# Mutating a nanobody against ribosome-binding factor A

The target is ribosome-binding factor A from *Afipia carboxidovorans*.

Target sequence: MPRHSRGKSSSSASGASQRQLRVGELIRHAMADILAQGGVHDDTLAGHIITVPEVRMSPDLKLATVYVMPLGGHDTEAVLAALAHNKKFLRGEVAHRVNLKFAPELRFRVDERFDEAERIEKLLRTPAVQRDLNSDSDDNA

Starting nanobody, numbered sequentially rather than by an antibody scheme: QLQLVESGGGLVQAGGSMRLSCAASRNVSSYYMGWHRQAPGKQRELVAKIYYGSPSYADSVKGRFTISRDNTKNTVYLQMNSLKVEDTAVYYCAAVDPIEGNAYWGQGTQVTVSS

Predicted starting complex, target first:
């Protein structure tokens, strides 16, 4: 029994978003590992610990937007410039790790979710649990 | 989830040596480990980092500082030699899972280098 008759009648329409997510995750892992190993000869990149929280693929898989965050949250402009300067090398390294027909172009952006998460955490520090416990223990109502 | 505790800081004269330790609450052998420092009025800066057995250093400390790790003790060290007054700072240990992107910081340990 050919397997194609069971699962492929709508593959061209139904697979694009799932494929974008899978390819993005493969590239995220590759980029994170490449930057961690220090294989890029660049003093600015060597001077930072850079995380890669997310990679988003274009629908045609030709562009990968690589979100980065330097640990400590400073020098972001210098780090982005250094990544862009090494873009061709990084693209080649990604291509070696990801089994695609062609390597996508890389675009680098700063992930600002860390700063937003810290701000949101400060807003959520309301002691609602403390108020509820006091209400139960007083019995004056 | 992952806790980091720095120790070994204190007062030392210029030209002296000091070793900082960072104890992790669980295995960090696959983590990107680093030491950062923050001097008064300055931004926190990377001093040294290590991923598996591959260390890297800021130019200002090359040849004077050595980062190392002991995975059996879940501990990372910073050996600081030929200390200078400009090395005075709070030193922070950092651990990063490079795959998941989670980052953890210790509380910091003060290093003060007197002339």
């Amino acid at each position: 029994m050919p397997r194609h008759s069971r699962g492929k009648s709508s593959s061209s329409a139904s697979g694009a978003s799932q494929r974008q997510l899978r390819v993005g995750e493969l590239i995220r892992h590759a980029m994170a590992d490449i930057l961690a190993q220090g294989g890029v000869h660049d003093d600015t990149l060597a001077g930072h610990i850079i995380t890669v929280p997310e990679v988003r693929m274009s629908p045609d898989l030709k562009l990968a937007t690589v979100y980065v965050m330097p640990l400590g949250g400073h020098d972001t402009e210098a780090v982005l410039a250094a990544l862009a300067h090494n873009k061709k090398f990084l693209r080649g390294e990604v291509a070696h790790r990801v089994n695609l027909k062609f390597a996508p172009e890389l675009r680098f952006r700063v992930d600002e979710r860390f700063d937003e998460a810290e701000r949101i955490e400060k807003l959520l520090r309301t002691p609602a649990v403390q108020r509820d416990l006091n209400s139960d223990s007083d019995d004056n109502a | 989830q992952l806790q980091l505790v720095e120790s070994g800081g204190g007062l030392v004269q210029a030209g002296g040596s000091m070793r900082l330790s960072c104890a992790a609450s669980r295995n960090v052998s696959s983590y990107y480990m680093g030491w950062h420092r923050q001097a008064p009025g300055k931004q926190r800066e990377l001093v040294a980092k290590i991923y598996y057995g591959s260390p890297s250093y800021a130019d200002s400390v090359k040849g004077r500082f050595t980062i190392s790790r002991d995975n059996t003790k879940n501990t990372v060290y910073l050996q600081m030699n030929s200390l200078k007054v400009e090395d005075t700072a709070v030193y922070y240990c950092a651990a990063v899972d490079p795959i998941e992107g989670n980052a953890y910081w210790g509380q910091g340990t003060q290093v003060t280098v007197s002339s």

All structures and binding effects described here are computed, not measured.

## 1. Position 56

Binder serine 56, in CDR2, is mutated to tyrosine; its original contacts are unknown because the starting nanobody cannot be reliably placed. Predicted binding improves, and this mutant becomes the working design. Tyr56 rests against target Ala46 and Gly47, whose exposed backbone may suit a broad ring.

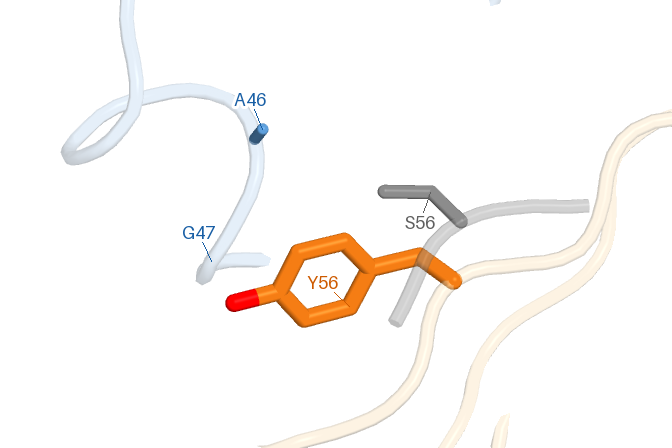
Serine 56 to tyrosine beside target Ala46 and Gly47, with the old side chain gray, the new orange and target residues blue. The close-ups each come from a single predicted structure, whose polar contacts are dashed; the text goes by what most predictions agree on, which may be fewer bonds.

## 2. Positions 28, 56, 98 and 100

This mutant combines valine 28 to isoleucine, tyrosine 56 to asparagine, proline 98 to isoleucine and glutamate 100 to leucine. Of these binder residues, only Tyr56 makes substantial contact. Versus the working design, the mutant is probably far weaker. No reliable pose emerges, though losing the ring may contribute.

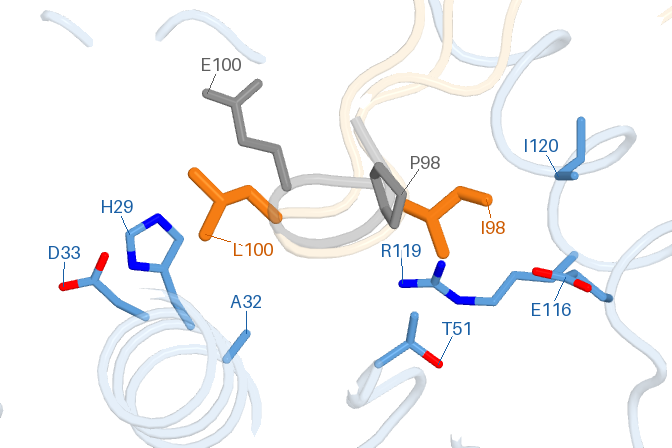
Proline 98 to isoleucine and glutamate 100 to leucine, old binder overlaid on the new pose, with target His29, Ala32 and Asp33.

## 3. Positions 34, 51, 96 and 98

The mutations are glycine 34 to glutamate, tyrosine 51 to isoleucine, valine 96 to leucine and proline 98 to arginine. Binder Tyr51 hydrogen-bonds to target Asp33, Val96 meets target Ile49, Thr51 and Leu71, and the others make marginal contact. Computed binding is judged far worse. The pose is uncertain; a lost hydrogen bond or new charges near nonpolar surface could be responsible.

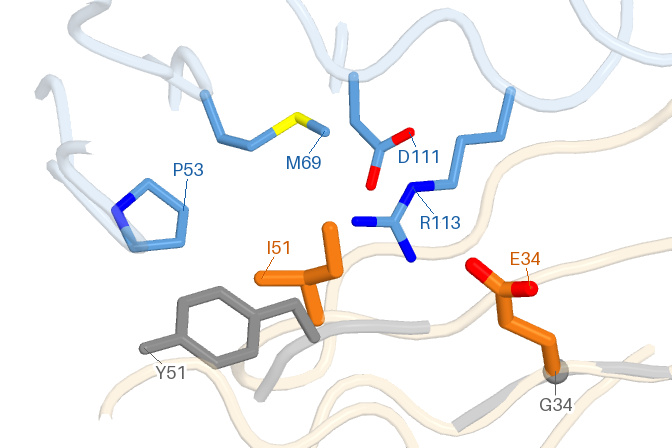
Tyrosine 51 to isoleucine and glycine 34 to glutamate, overlaid in the new pose, with target Pro53 and Met69.

## 4. Positions 32, 49, 51 and 98

This mutant changes tyrosine 32 to phenylalanine, lysine 49 to asparagine, and both tyrosine 51 and proline 98 to glutamine. Binder Tyr32 covers target Ala36 and Ile49, while Lys49 hydrogen-bonds to the target backbone at Ala46 and His48. The combination greatly destabilizes the modelled complex. It has no dependable pose, perhaps because the bonds from binder Lys49 and Tyr51 are disrupted together.

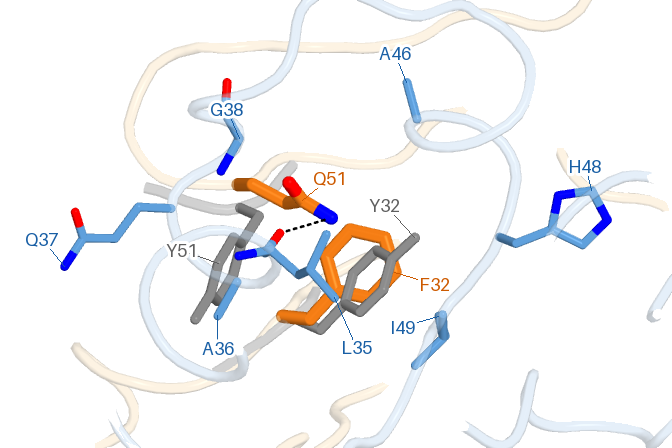
Tyrosine 51 to glutamine and tyrosine 32 to phenylalanine, overlaid in the new pose, with target Ala36, Gln37 and Ile49.

## 5. Position 56

Tyrosine 56 to glutamine replaces the ring lying on target Ala46 and Gly47. Predicted binding is slightly worse than that of the working design. Gln56 only grazes target Gly38, suggesting that a flexible polar chain covers this surface less well.

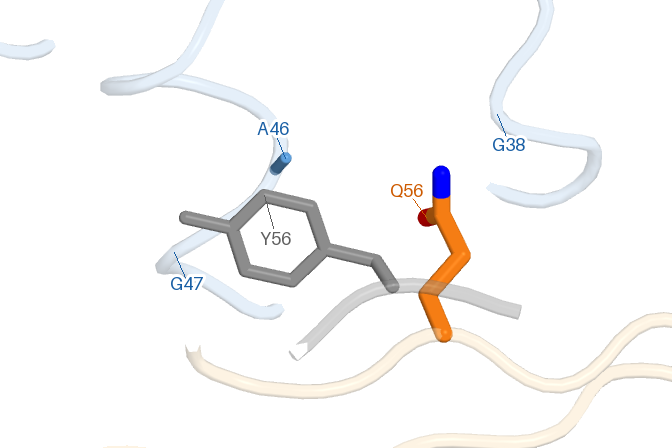
Tyrosine 56 to glutamine, with target Gly38, Ala46 and Gly47.

## 6. Positions 32, 56, 96 and 99

The mutations are tyrosine 32 to methionine, tyrosine 56 to leucine, valine 96 to tryptophan and isoleucine 99 to leucine. All four original residues touch the target, Ile99 at target Arg28 and His29. This mutant is probably much weaker than the working design. It cannot be placed with confidence, so crowding by tryptophan is only one possible cause.

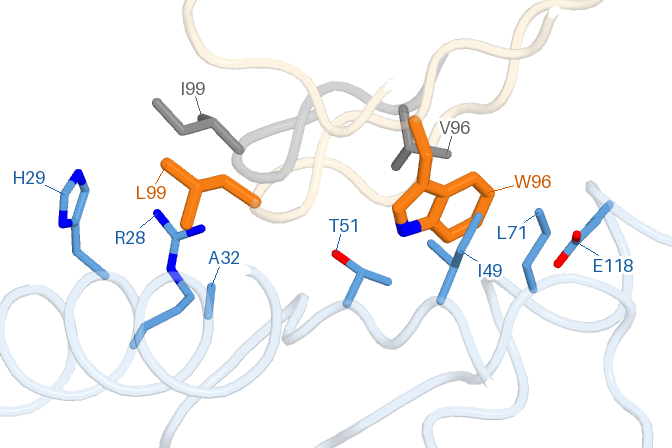
Valine 96 to tryptophan and isoleucine 99 to leucine, overlaid in the new pose, with target Arg28, His29, Ile49 and Leu71.

## 7. Position 101

Glycine 101 to serine alters a CDR3 residue that brushes target Thr51. Computed binding is judged slightly better, and the mutation is kept. Ser101 hydrogen-bonds to target Arg28 and the Val52 backbone. Binder Tyr51 loses its bond to target Asp33, which may offset part of the gain.

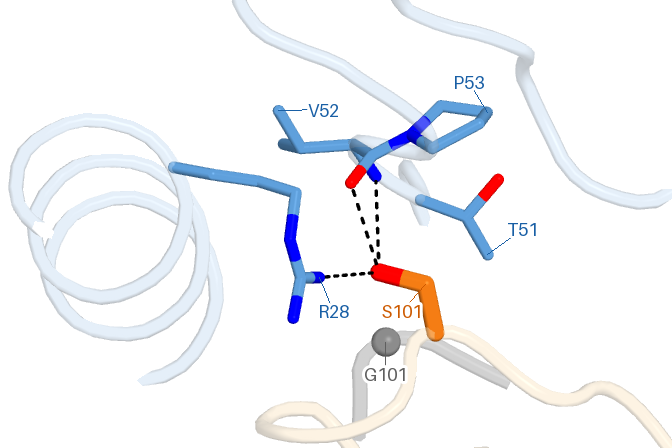
Glycine 101 to serine, with target Arg28, Thr51 and Val52.

## 8. Position 100

Glutamate 100 to leucine removes a charge that scarcely reaches target Arg28. The predicted stability of the complex is essentially unchanged, and glutamate stays. Leu100 is equally peripheral, suggesting that neither side chain contributes much.

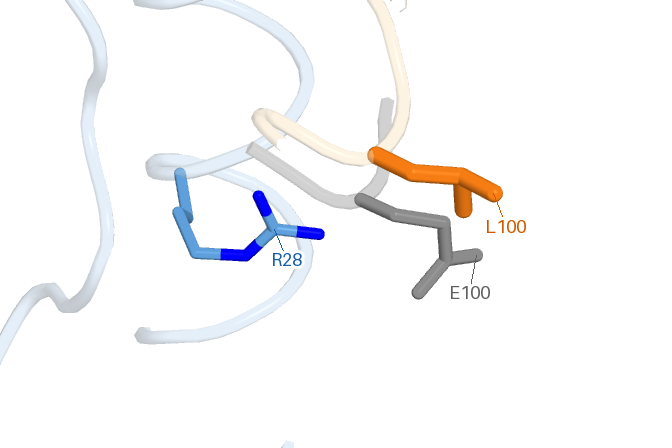
Glutamate 100 to leucine, with target Arg28.

## 9. Positions 32, 52, 98 and 103

This mutant combines tyrosine 32 to leucine, tyrosine 52 to lysine, proline 98 to valine and alanine 103 to histidine. Binder Tyr32 covers target Ala36 and Ile49, and Tyr52 has no steady partner. Pro98 skims target Ala32 and Ala36, as Ala103 does target Leu71. Predicted binding is far better, and all four mutations enter the working design.

Leu32 keeps the same partners, while Lys52 forms a salt bridge with target Asp33 and lies against Gln37. Val98 settles onto both target alanines, and His103 onto target Met69 and Leu71. Charge pairing and closer packing plausibly help, but this mutant cannot separate their contributions.

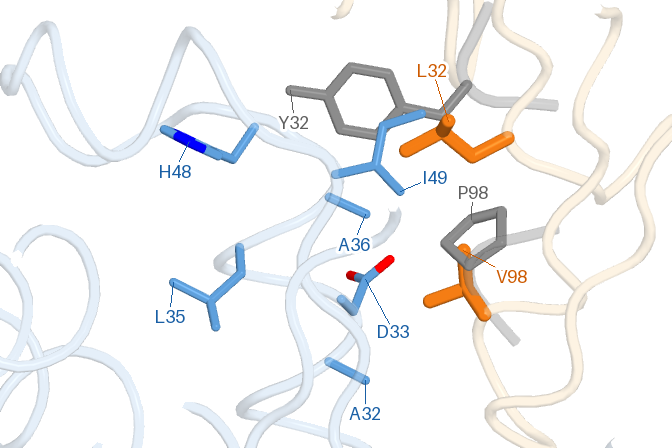
Tyrosine 32 to leucine and proline 98 to valine, with target Ala32, Ala36 and Ile49.

## 10. Positions 32, 100, 102 and 103

The mutations are leucine 32 to isoleucine, glutamate 100 to glycine, asparagine 102 to leucine and histidine 103 to alanine. Of these, only binder Leu32 and His103 sit firmly against the target. The mutant is probably an equally good binder and is not adopted. Ile32 preserves the packing, but Ala103 loses target Met69 and binder Lys52 loses its salt bridge. Those contacts may be dispensable, or compensated by new packing elsewhere.

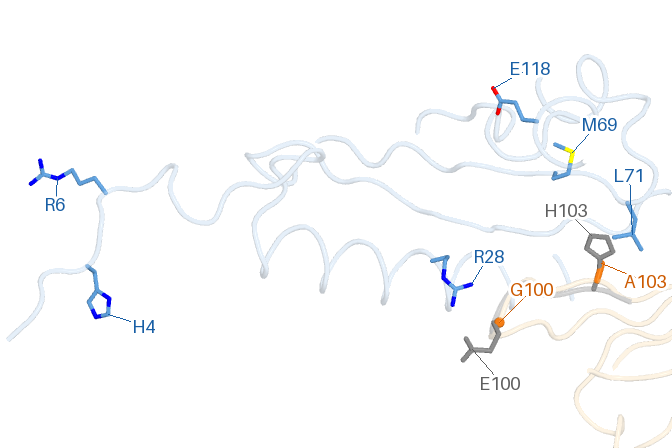
Histidine 103 to alanine and glutamate 100 to glycine, with target Arg28, Met69 and Leu71.

## 11. Position 94

Alanine 94 to tryptophan enlarges a residue that just reaches target Leu71. Computed binding is judged worse. Trp94 meets target Ile49, but the pose shifts and binder Leu32 and His36 lose their hold on that residue. The ring probably needs more room than the site offers.

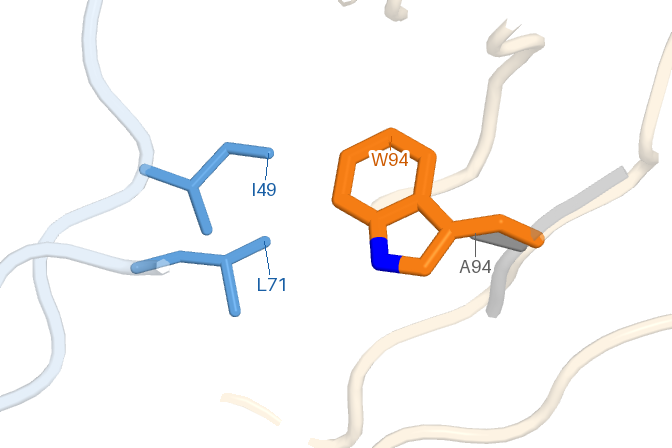
Alanine 94 to tryptophan, overlaid in the new pose, with target Ile49 and Leu71.

## 12. Position 98

Valine 98 to proline reverts the residue resting on target Ala32 and Ala36. The mutation destabilizes the modelled complex. Pro98 makes a backbone hydrogen bond to target Arg28 but gives up the packing. This single reversion supports a contribution from valine, probably through its fit against the helix.

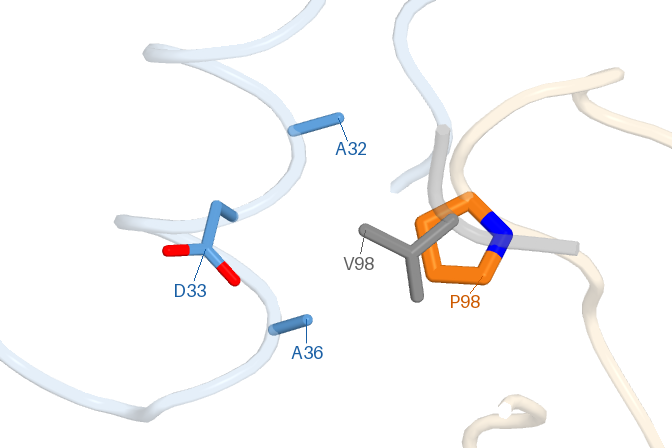
Valine 98 to proline, with target Ala32, Asp33 and Ala36.

## 13. Position 96

Valine 96 to methionine lengthens a side chain now in light contact with target Ile49, Thr51 and Leu71. Predicted binding is on par with the working design, which keeps valine. Met96 fits against target Ile49, Ile50 and Thr51, but contacts lost elsewhere may cancel the benefit.

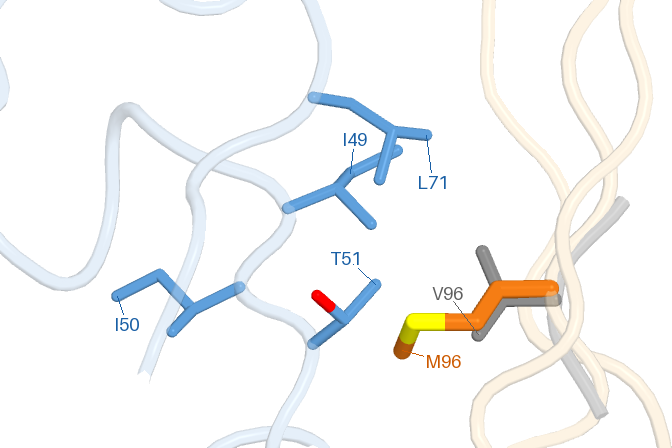
Valine 96 to methionine, with target Ile49, Ile50 and Thr51.

## 14. Position 32

Leucine 32 to glutamine places a polar residue over target Ala36 and Ile49. The mutant probably binds equally well, and leucine is retained. Gln32 keeps both contacts, so strict hydrophobicity seems unnecessary, although new framework contacts with target Glu116 could mask a cost.

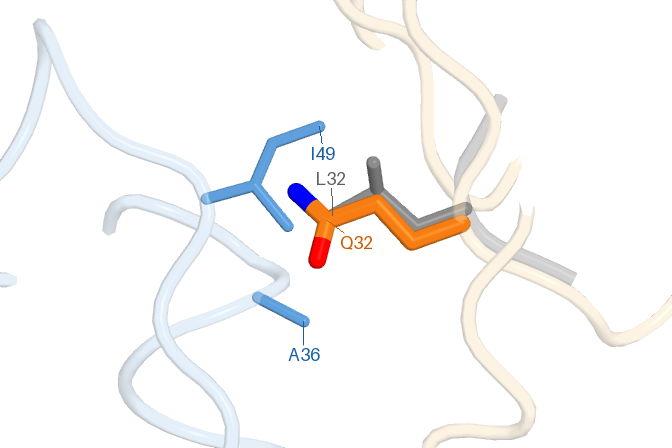
Leucine 32 to glutamine, with target Ala36 and Ile49.

## 15. Positions 56, 99, 101 and 102

This mutant changes tyrosine 56 to asparagine, isoleucine 99 to arginine, serine 101 to glycine and asparagine 102 to leucine. The first three engage target Ala46, Gly47, Arg28, His29 and Val52 between them. Computed binding is judged worse. Arg99 preserves the isoleucine's contacts, so the likelier causes are looser packing by Asn56 and the missing serine hydrogen bonds.

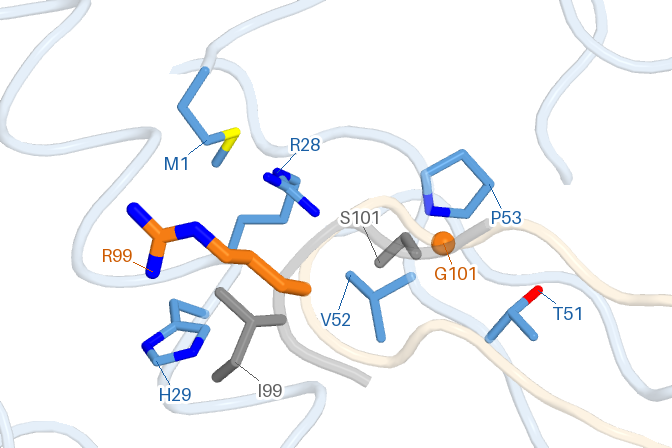
Isoleucine 99 to arginine and serine 101 to glycine, with target Arg28, His29 and Val52.

## 16. Positions 96, 100, 101 and 103

The mutations are valine 96 to alanine, glutamate 100 to aspartate, serine 101 to asparagine and histidine 103 to alanine. Binder Ser101 bonds to target Arg28 and Val52, His103 covers target Met69 and Leu71, and the others touch lightly. The combination is predicted to destabilize the complex greatly. Asn101 trades those bonds for contact with target Pro53 and Phe114. Since Ala103 is tolerated in mutant 10, this trade is a plausible cause, though it is not isolated.

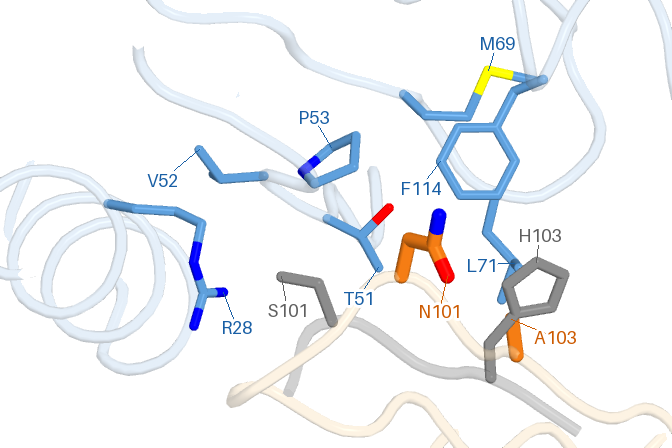
Serine 101 to asparagine and histidine 103 to alanine, with target Arg28, Pro53, Leu71 and Phe114.

## The final design and the target's preferences

Mutant 9 is the best design overall and is predicted to bind far better than the start. It carries Leu32, Lys52, Tyr56, Val98, Ser101 and His103.

Final sequence: QLQLVESGGGLVQAGGSMRLSCAASRNVSSYLMGWHRQAPGKQRELVAKIYKGSPYYADSVKGRFTISRDNTKNTVYLQMNSLKVEDTAVYYCAAVDVIESNHYWGQGTQVTVSS

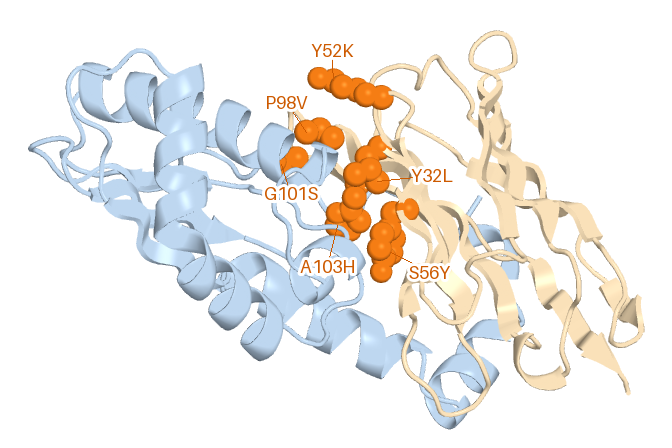
The final complex, with the target pale blue, the binder pale orange and mutated side chains as orange spheres.

The predictions most directly favor three binder residues: aromatic Tyr56 over target Ala46 and Gly47, compact nonpolar Val98 against target Ala32 and Ala36, and, more modestly, small polar Ser101 bonding to target Arg28 and Val52.

The modelled interface also draws on hydrogen bonds from binder Lys49 to the target backbone, and on binder Tyr51 and Lys52 facing target Asp33, although none is tested alone. Binder Leu32, His36 and Leu46 surround target Ile49, binder His103 and Trp105 cover target Leu71, and binder Ile99 meets target Arg28 and His29.

Binder positions 32, 96 and 100 tolerate some variation. The predictions disfavor tryptophan at 94, proline at 98, and combinations that remove Tyr51, Tyr56 or Ser101.